Scientist: The target is a DC1 domain-containing protein from Lamiales: MGTSYHHFSHPHPLEIIICNQQTKELSPSSSCPGCNLKPSGVIYSCTICEFLLHKKCFEMPKMITHVGHKGHPFTLLPEPTYATGFFRCDACWGVGNGFSYHCRPCGMDLHLLCAALPLTITHAAHAHKLHLVYGSPYANKNFICDICKAFGQDHWLYRCGSCGFDAHLGCAAAGGV

The starting minibinder is: SPENLNAPVTAEEVSRAFDRLHALISSYVDDPALAKRLFRAVKQQLHTEEARRDLMSLANAEGDSEARKSLFRRFMSQ

Folding the sequences together gives this model.
């Protein structure tokens, strides 16, 4: 029976498995509800049903504070409270339907992975480190992403302040990891 | 059939509906920071099936004035 784990989002016991090589029996349509990505690497898998979480998603705290939103903590919700079943992420402005960090007093919502983004990254398109910035620095609140050349709005971005290089979270993170 | 009345919505449809809600609020409010705070406040009231229906009508309805009026009334009741 190996070591049994519990996560507050699921009523059944979980076990650690390695998805790629030594484990099979996962549906091709399986996804982690924490991040909505396919299972890979080390996962916590339900012994009774098809529920699973990536190790990183399992380890995310039930409550966090974030430098991008001082004054109120975020609570980890396993599903959105909105009738559509989706939330609007205040970091990337995309929608989500899995785990979210929710601030009840202000209504901010964050994707799990957006809440976990590093404060600095590098990307091949720019010689300097990019810093996570929690809103557009411009008066009209829009920016142009220097990686994809499309507009961004008053949401979080990665920025080199000295050079004025701006990037969407997804654009910077895809090349910087 | 009754199942079709409650069919799941797609991420694309919801994203469009949220964009249109934000744009609607922004048409009445010049301050972008206030518009965003009001958007969050209205969003937090969208927890009933009636509110879901109104929001989703916004995603699909260039001409659905009743859904737009309903959302505007929720906005103004904040």
């Amino acid at each position: 029976m190996g070591t049994s784990y519990h996560h507050f989002s699921h009523p059944h016991p979980l076990e650690i498995i390695i998805c790629n090589q030594q484990t099979k029996e996962l549906s091709p349509s399986s996804s982690c509800p924490g991040c909505n990505l396919k299972p890979s690497g080390v996962i916590y898998s339900c012994t009774i049903c098809e529920f699973l979480l990536h190790k990183k998603c399992f380890e995310m705290p039930k409550m966090i504070t974030h430098v991008g939103h001082k004054g109120h903590p975020f609570t980890l919700l396993p599903e959105p409270t909105y009738a559509t079943g989706f939330f609007r992420c205040d970091a990337c402005w995309g929608v989500g339907n899995g785990f979210s960090y929710h601030c009840r007093p202000c209504g901010m919502d964050l994707h799990l992975l957006c809440a976990a983004l590093p404060l600095t990254i590098t990307h091949a398109a720019h010689a300097h480190k990019l810093h996570l910035v929690y809103g557009s620095p411009y008066a009209n609140k829009n920016f142009i992403c220097d990686i994809c050349k499309a507009f961004g709005q008053d949401h979080w971005l990665y920025r080199c302040g000295s050079c004025g290089f701006d990037a969407h979270l997804g654009c910077a993170a895809a090349g910087g990891v | 059939s009754p199942e079709n009345l409650n069919a799941p919505v797609t991420a694309e449809e919801v994203s469009r509906a949220f964009d249109r809600l934000h744009a609607l609020i922004s048409s009445y409010v010049d301050d972008p920071a206030l518009a965003k705070r009001l958007f969050r406040a209205v969003k937090q009231q969208l927890h009933t099936e009636e509110a879901r229906r109104d929001l989703m009508s916004l995603a699909n309805a260039e001409g659905d004035s009743e859904a737009r009026k309903s959302l505007f009334r929720r906005f103004m009741s904040q």

All structures and effects here are computed predictions and may not reflect real binding.

Binder residue F39 rests on target R88 and W93, L46 makes a backbone hydrogen bond with target A83, and R52 lies against target A83 and T84. What do F39L, L46M and R52H do to affinity?

Colleague: They reduce predicted affinity sharply, leaving no reliable docking arrangement. Losing the ring against R88 and W93 may matter, though the three substitutions can't be separated.

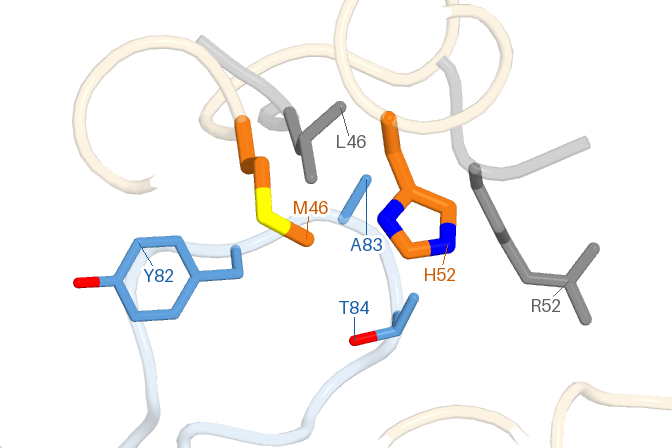
R52H and L46M near target Y82, A83 and T84, with old side chains gray, new ones orange and target residues blue. Dashes in these pictures mark polar contacts in a single prediction; the text follows the consensus of the predictions, so the two can differ.

Scientist: Binder V14 contacts target T84 and F86, and F18 contacts target R88 and V95. Is complex formation favoured or disfavoured by V14L with F18M?

Colleague: Strongly disfavoured in the prediction, with no dependable placement. Leucine may crowd position 14, and methionine lacks phenylalanine's flat face.

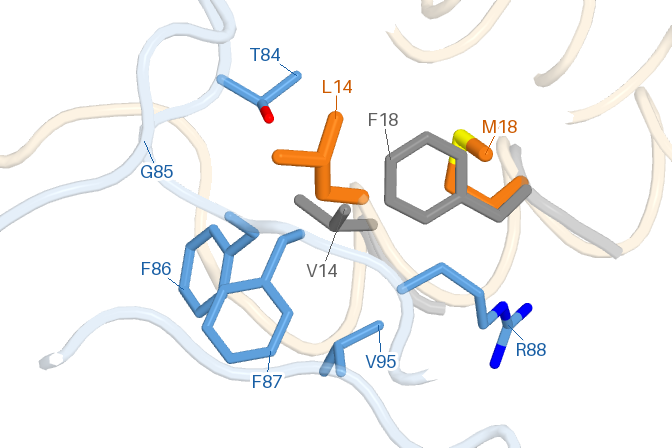
V14L and F18M, overlaid on the earlier pose, near target T84, F86, R88 and V95.

Scientist: Binder S15 touches target V95 and hydrogen-bonds through backbone with R88. K43 meets target Y82, bonds to G107's backbone and pairs with D109. How does S15P with K43R rank against the parent sequence?

Colleague: Far below it in predicted binding, and its position is uncertain. Proline could distort the helix, while arginine keeps the charge but may not fit lysine's site.

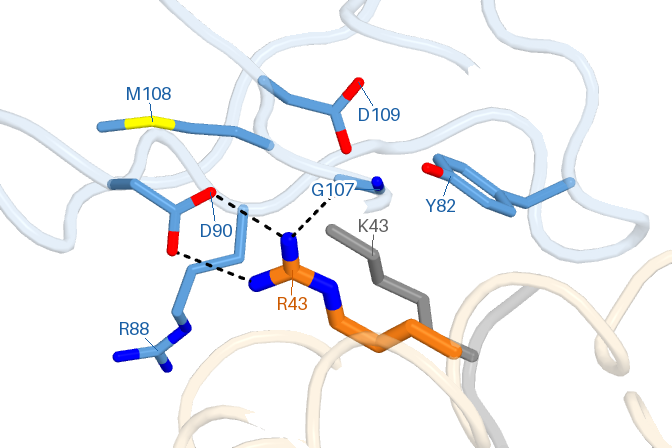
K43R near target Y82, G107 and D109.

Scientist: Binder K36 lies on target W93 and bonds to D154's backbone, F39 covers target R88 and W93, and M56 grazes target T84. After K36F, F39M and M56Q, is binding more or less avid?

Colleague: Much less avid, the prediction suggests, with no trustworthy complex. Phenylalanine cannot donate lysine's hydrogen bond, and the ring at 39 disappears again. Either could contribute.

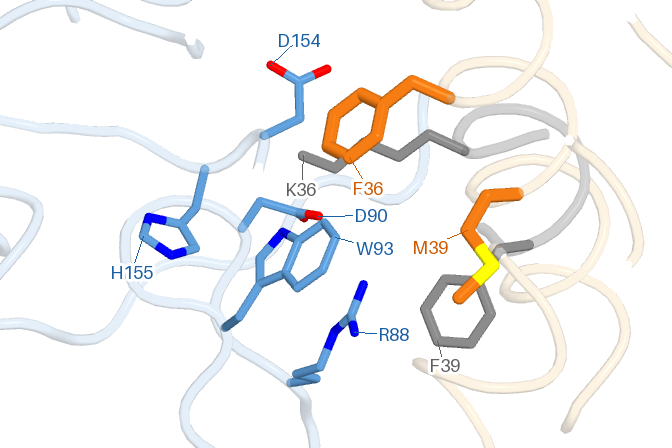
K36F and F39M near target R88, W93 and D154.

Scientist: Binder H47 only brushes target T81 and A83, as M56 does T84. Characterise the outcome of H47W with M56N.

Colleague: Severely impaired predicted binding, without a settled pose. Such faint original contacts don't explain the loss.

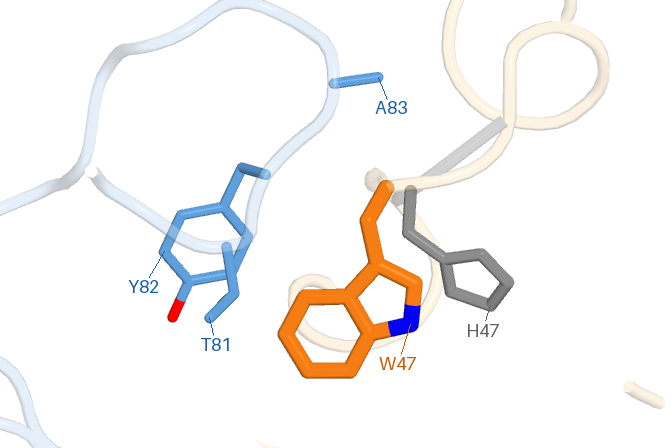
H47W near target T81, Y82 and A83.

Scientist: Binder V9 touches target T84 and F86. D19 forms a salt bridge with target R88, and R40 forms one with target D90 while lying over G107 and M108. What do V9L, D19N and R40D do?

Colleague: Predicted affinity falls steeply, and docking becomes unreliable. Both charge pairs are sacrificed, and aspartate at 40 would probably repel target D90.

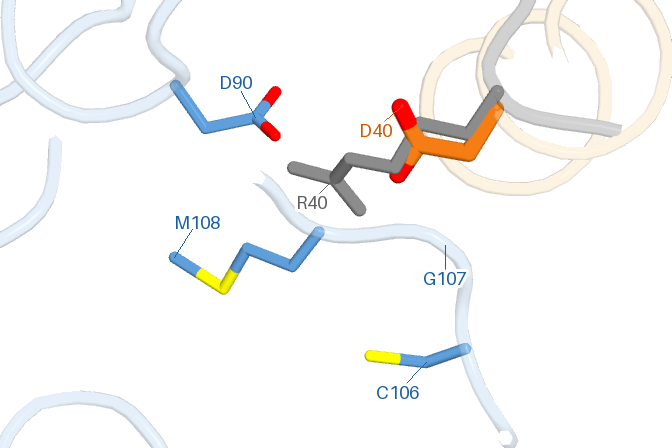
R40D near target D90, G107 and M108.

Scientist: Binder V14 sits against target T84 and F86, with H47 skimming T81 and A83. Do V14A and H47T favour or disfavour the complex?

Colleague: They favour it in the prediction, and this variant becomes the parent sequence. A14 keeps the F86 contact, and T47 remains peripheral. Binder F18 now reaches target F86, K43 hydrogen-bonds to target Y82, and L55 meets target T84. A smaller residue at 14 may let the surfaces settle closer, although neither substitution is tested alone.

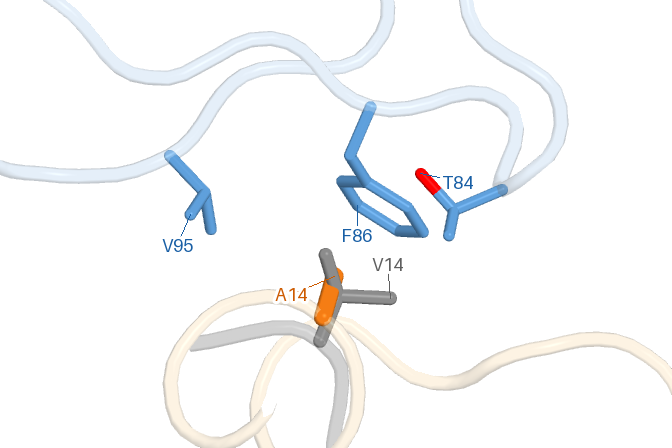
V14A near target T84, F86 and V95.

Scientist: In this parent, binder P32 has no steady contact and F39 rests on target W93. Q44 touches target G107 and hydrogen-bonds to H102 and R104's backbone. Where does the P32G, F39M, Q44I variant rank?

Colleague: Far below the parent in predicted binding. G32 grazes target D154, M39 loses its hold, and I44 keeps only G107. Binder K36 and K43 gain salt bridges to target D154 and D90, but lose the W93 contact and Y82 hydrogen bond, respectively. The new charge pairs apparently cannot replace the lost packing and hydrogen bonds.

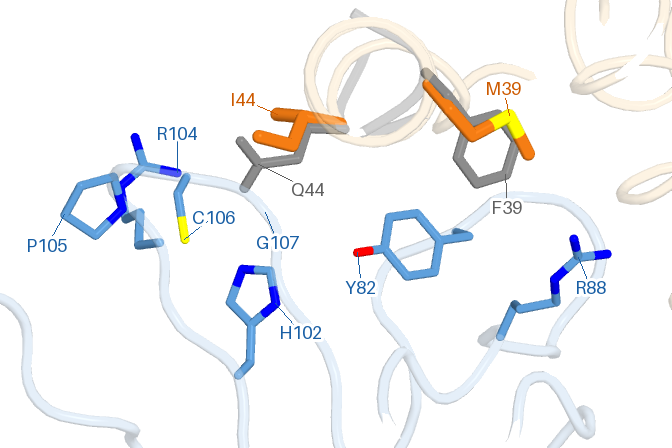
Q44I and F39M near target R88, H102, R104 and G107.

Scientist: Binder A14 touches target F86, R40 pairs with target D90, and T47 skims T81 and A83. Do A14Y, R40L and T47N make binding more or less avid?

Colleague: Far less avid, as modelled, with no convincing placement. Tyrosine may overfill position 14, and leucine cannot pair with D90.

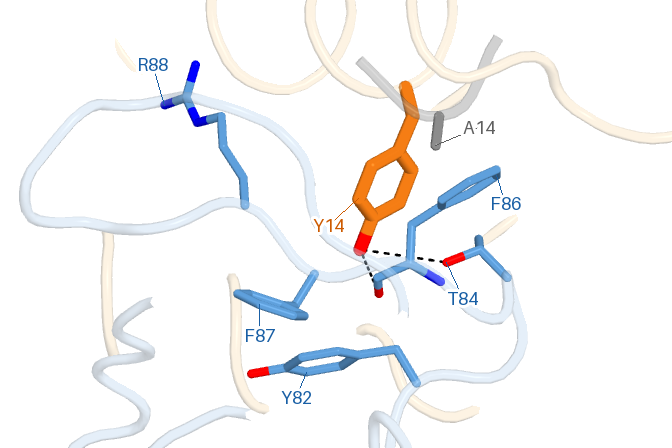
A14Y near target T84, F86 and R88.

Scientist: Binder L46 has its backbone bond to target A83, which binder A51 just touches. How would you characterise L46R with A51T?

Colleague: Greatly impaired predicted binding. R46 bonds to target R104's backbone instead, and T51 has no steady partner. Binder S15 loses a hydrogen bond to target R88, while R52 and L55 leave target A83 and T84. This suggests the binder shifts off that loop.

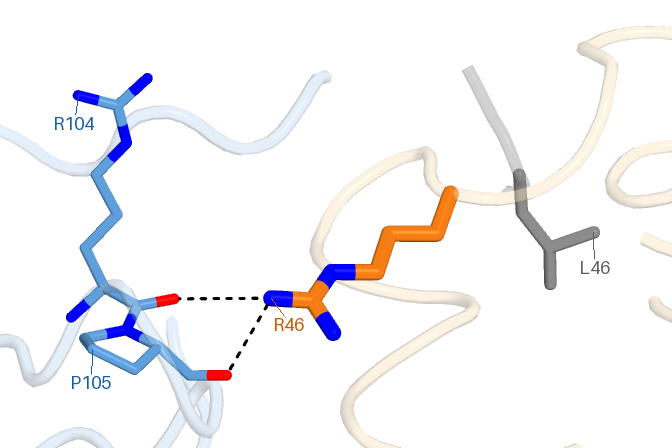
L46R near target R104 and P105, with the old binder overlaid on the new pose.

Scientist: Binder K43 engages target Y82, G107 and D109, and R52 rests on target A83. What happens to affinity with K43E and R52D?

Colleague: It is predicted to plunge, and no clear pose emerges. Glutamate facing target D109 would turn attraction into repulsion, though R52D may also contribute.

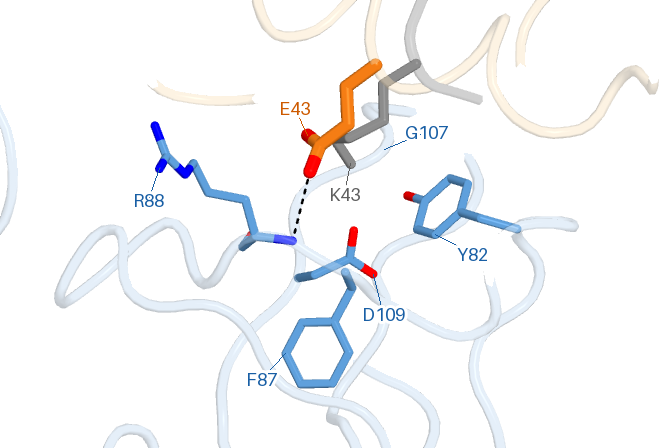
K43E near target Y82, G107 and D109.

Scientist: Binder V9 contacts target T84 and F86, while T47 brushes T81 and A83. Is the complex favoured by V9L with T47F?

Colleague: It is heavily disfavoured in the prediction. Both residues keep the same partners, so the contacts don't explain why.

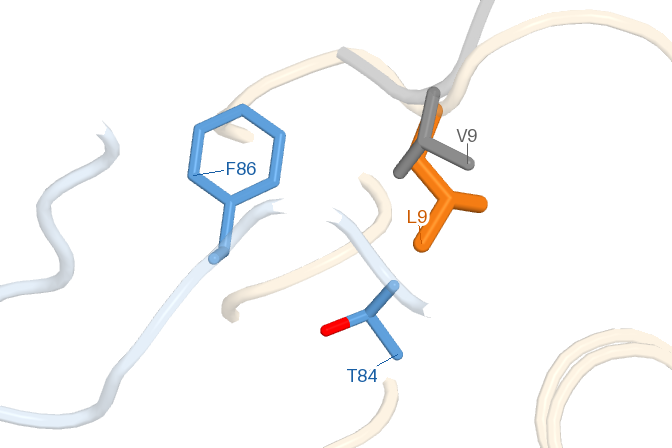
V9L near target T84 and F86.

Scientist: Binder F18 now spans target F86, F87, R88 and V95, and K43 links target Y82, G107 and D109. How does F18I with K43L rank?

Colleague: Far beneath the parent in predicted binding, with its docking unresolved. Both replacements are hydrophobic, but isoleucine probably covers less surface, and leucine offers neither charge nor side-chain hydrogen bonds.

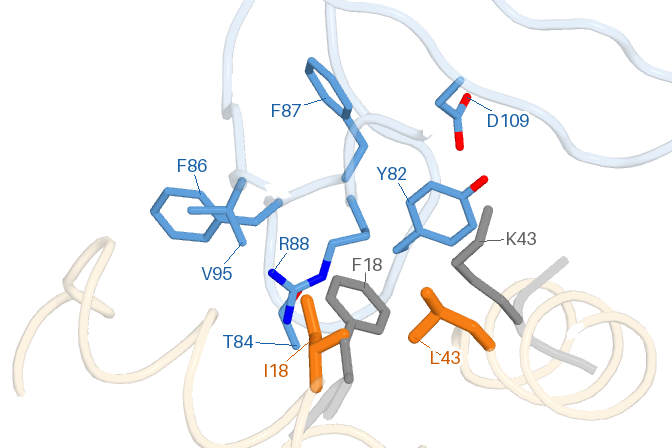
F18I and K43L near target Y82, F86, R88 and D109.

Scientist: Binder F18 has that same patch, and T48 grazes target A83. Is binding more or less avid after F18E and T48L?

Colleague: Much less, according to the prediction, which cannot place the binder securely. Even with target R88 nearby, burying a carboxylate against F86 and V95 is probably costly.

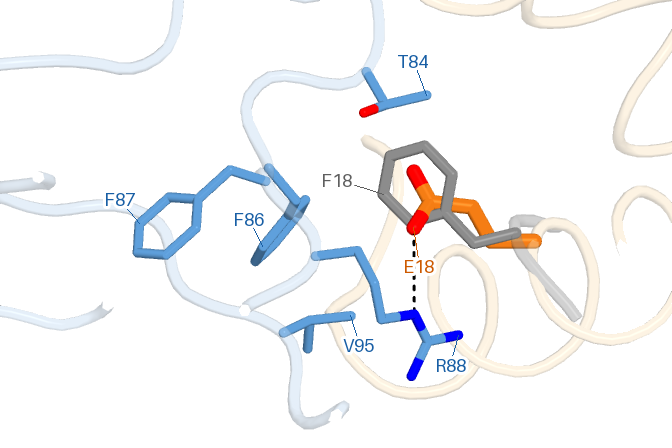
F18E near target F86, F87, R88 and V95.

Scientist: Binder S15 hydrogen-bonds to target R88 and touches V95, R40 pairs with target D90, and L46 bonds to target A83. Characterise S15Q, R40Q and L46G together.

Colleague: Impaired predicted binding, though less drastically. Q15 bonds to the backbone of target W93 and V95, Q40 hydrogen-bonds to D90, and G46 merely brushes A83. Binder K43 gains a salt bridge to D90, but F18, D19 and K36 lose their links to target F86, R88 and W93, respectively. The new polar contacts may compensate only partly.

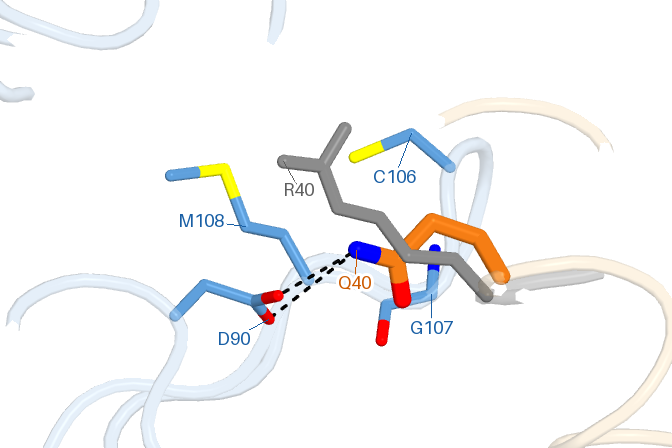
R40Q near target D90, G107 and M108.

Scientist: With binder S15 bonded to target R88, and T47 skimming target T81 and A83, what do S15V and T47F do to affinity?

Colleague: They lower predicted affinity greatly. V15 keeps target V95 but loses the R88 hydrogen bonds. F47 lies against target Y82 and T84 and takes over the A83 backbone bond from binder L46. That extra packing seemingly cannot offset the lost bonds and shifted loop.

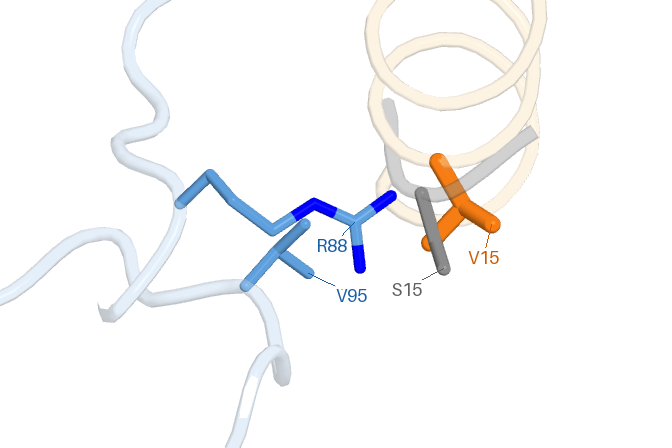
S15V near target R88 and V95.

Scientist: Binder H22 touches target W93, while P2 and F75 have no steady contacts. Do P2S, H22F and F75L favour or disfavour the complex?

Colleague: They favour it in the prediction, so all three are kept. None of the new residues steadily touches the target, so contacts don't explain the gain. An effect on the binder's own fold is possible.

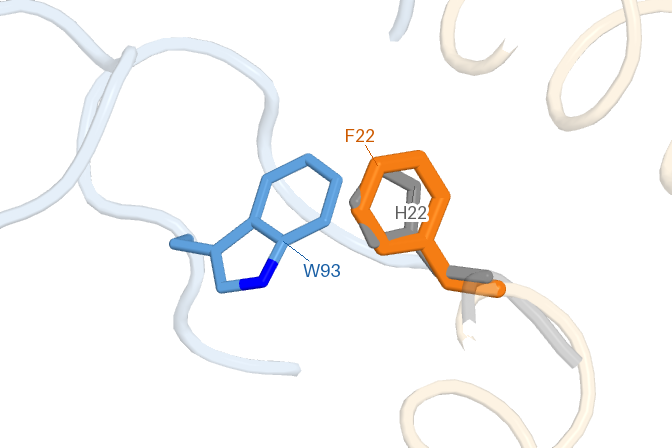
H22F near target W93.

Scientist: Which design is best overall?

Colleague: That last variant, carrying P2S, V14A, H22F, H47T and F75L. It is predicted to bind better than the start, with a confidently modelled interface: SSENLNAPVTAEEASRAFDRLFALISSYVDDPALAKRLFRAVKQQLTTEEARRDLMSLANAEGDSEARKSLFRRLMSQ

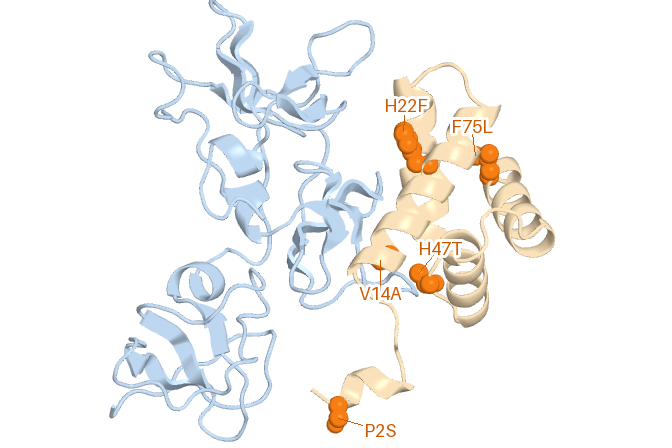
The final complex, with the target pale blue, the binder pale orange and side chains that differ from the start as orange spheres.

Scientist: What does this target want from a binder?

Colleague: Every variant combines substitutions, so single-position lessons are inferences. The predictions favour aromatic rings at binder 18, over target F86, F87, R88 and V95, and at 39, against target R88 and W93. They favour small residues nearby: alanine at 14 and serine at 15.

They also favour matched polar partners: binder D19 with target R88, R40 with D90, K43 with Y82 and D109, K36 with D154's backbone, and Q44 with H102 and R104's backbone. Binder V9, L46, R52 and L55 hold the target loop from A83 to F86.

The predictions argue against bulk at 14, large rings at 47, losing the rings at 18 or 39, and removing or reversing the positive charges at 40 and 43.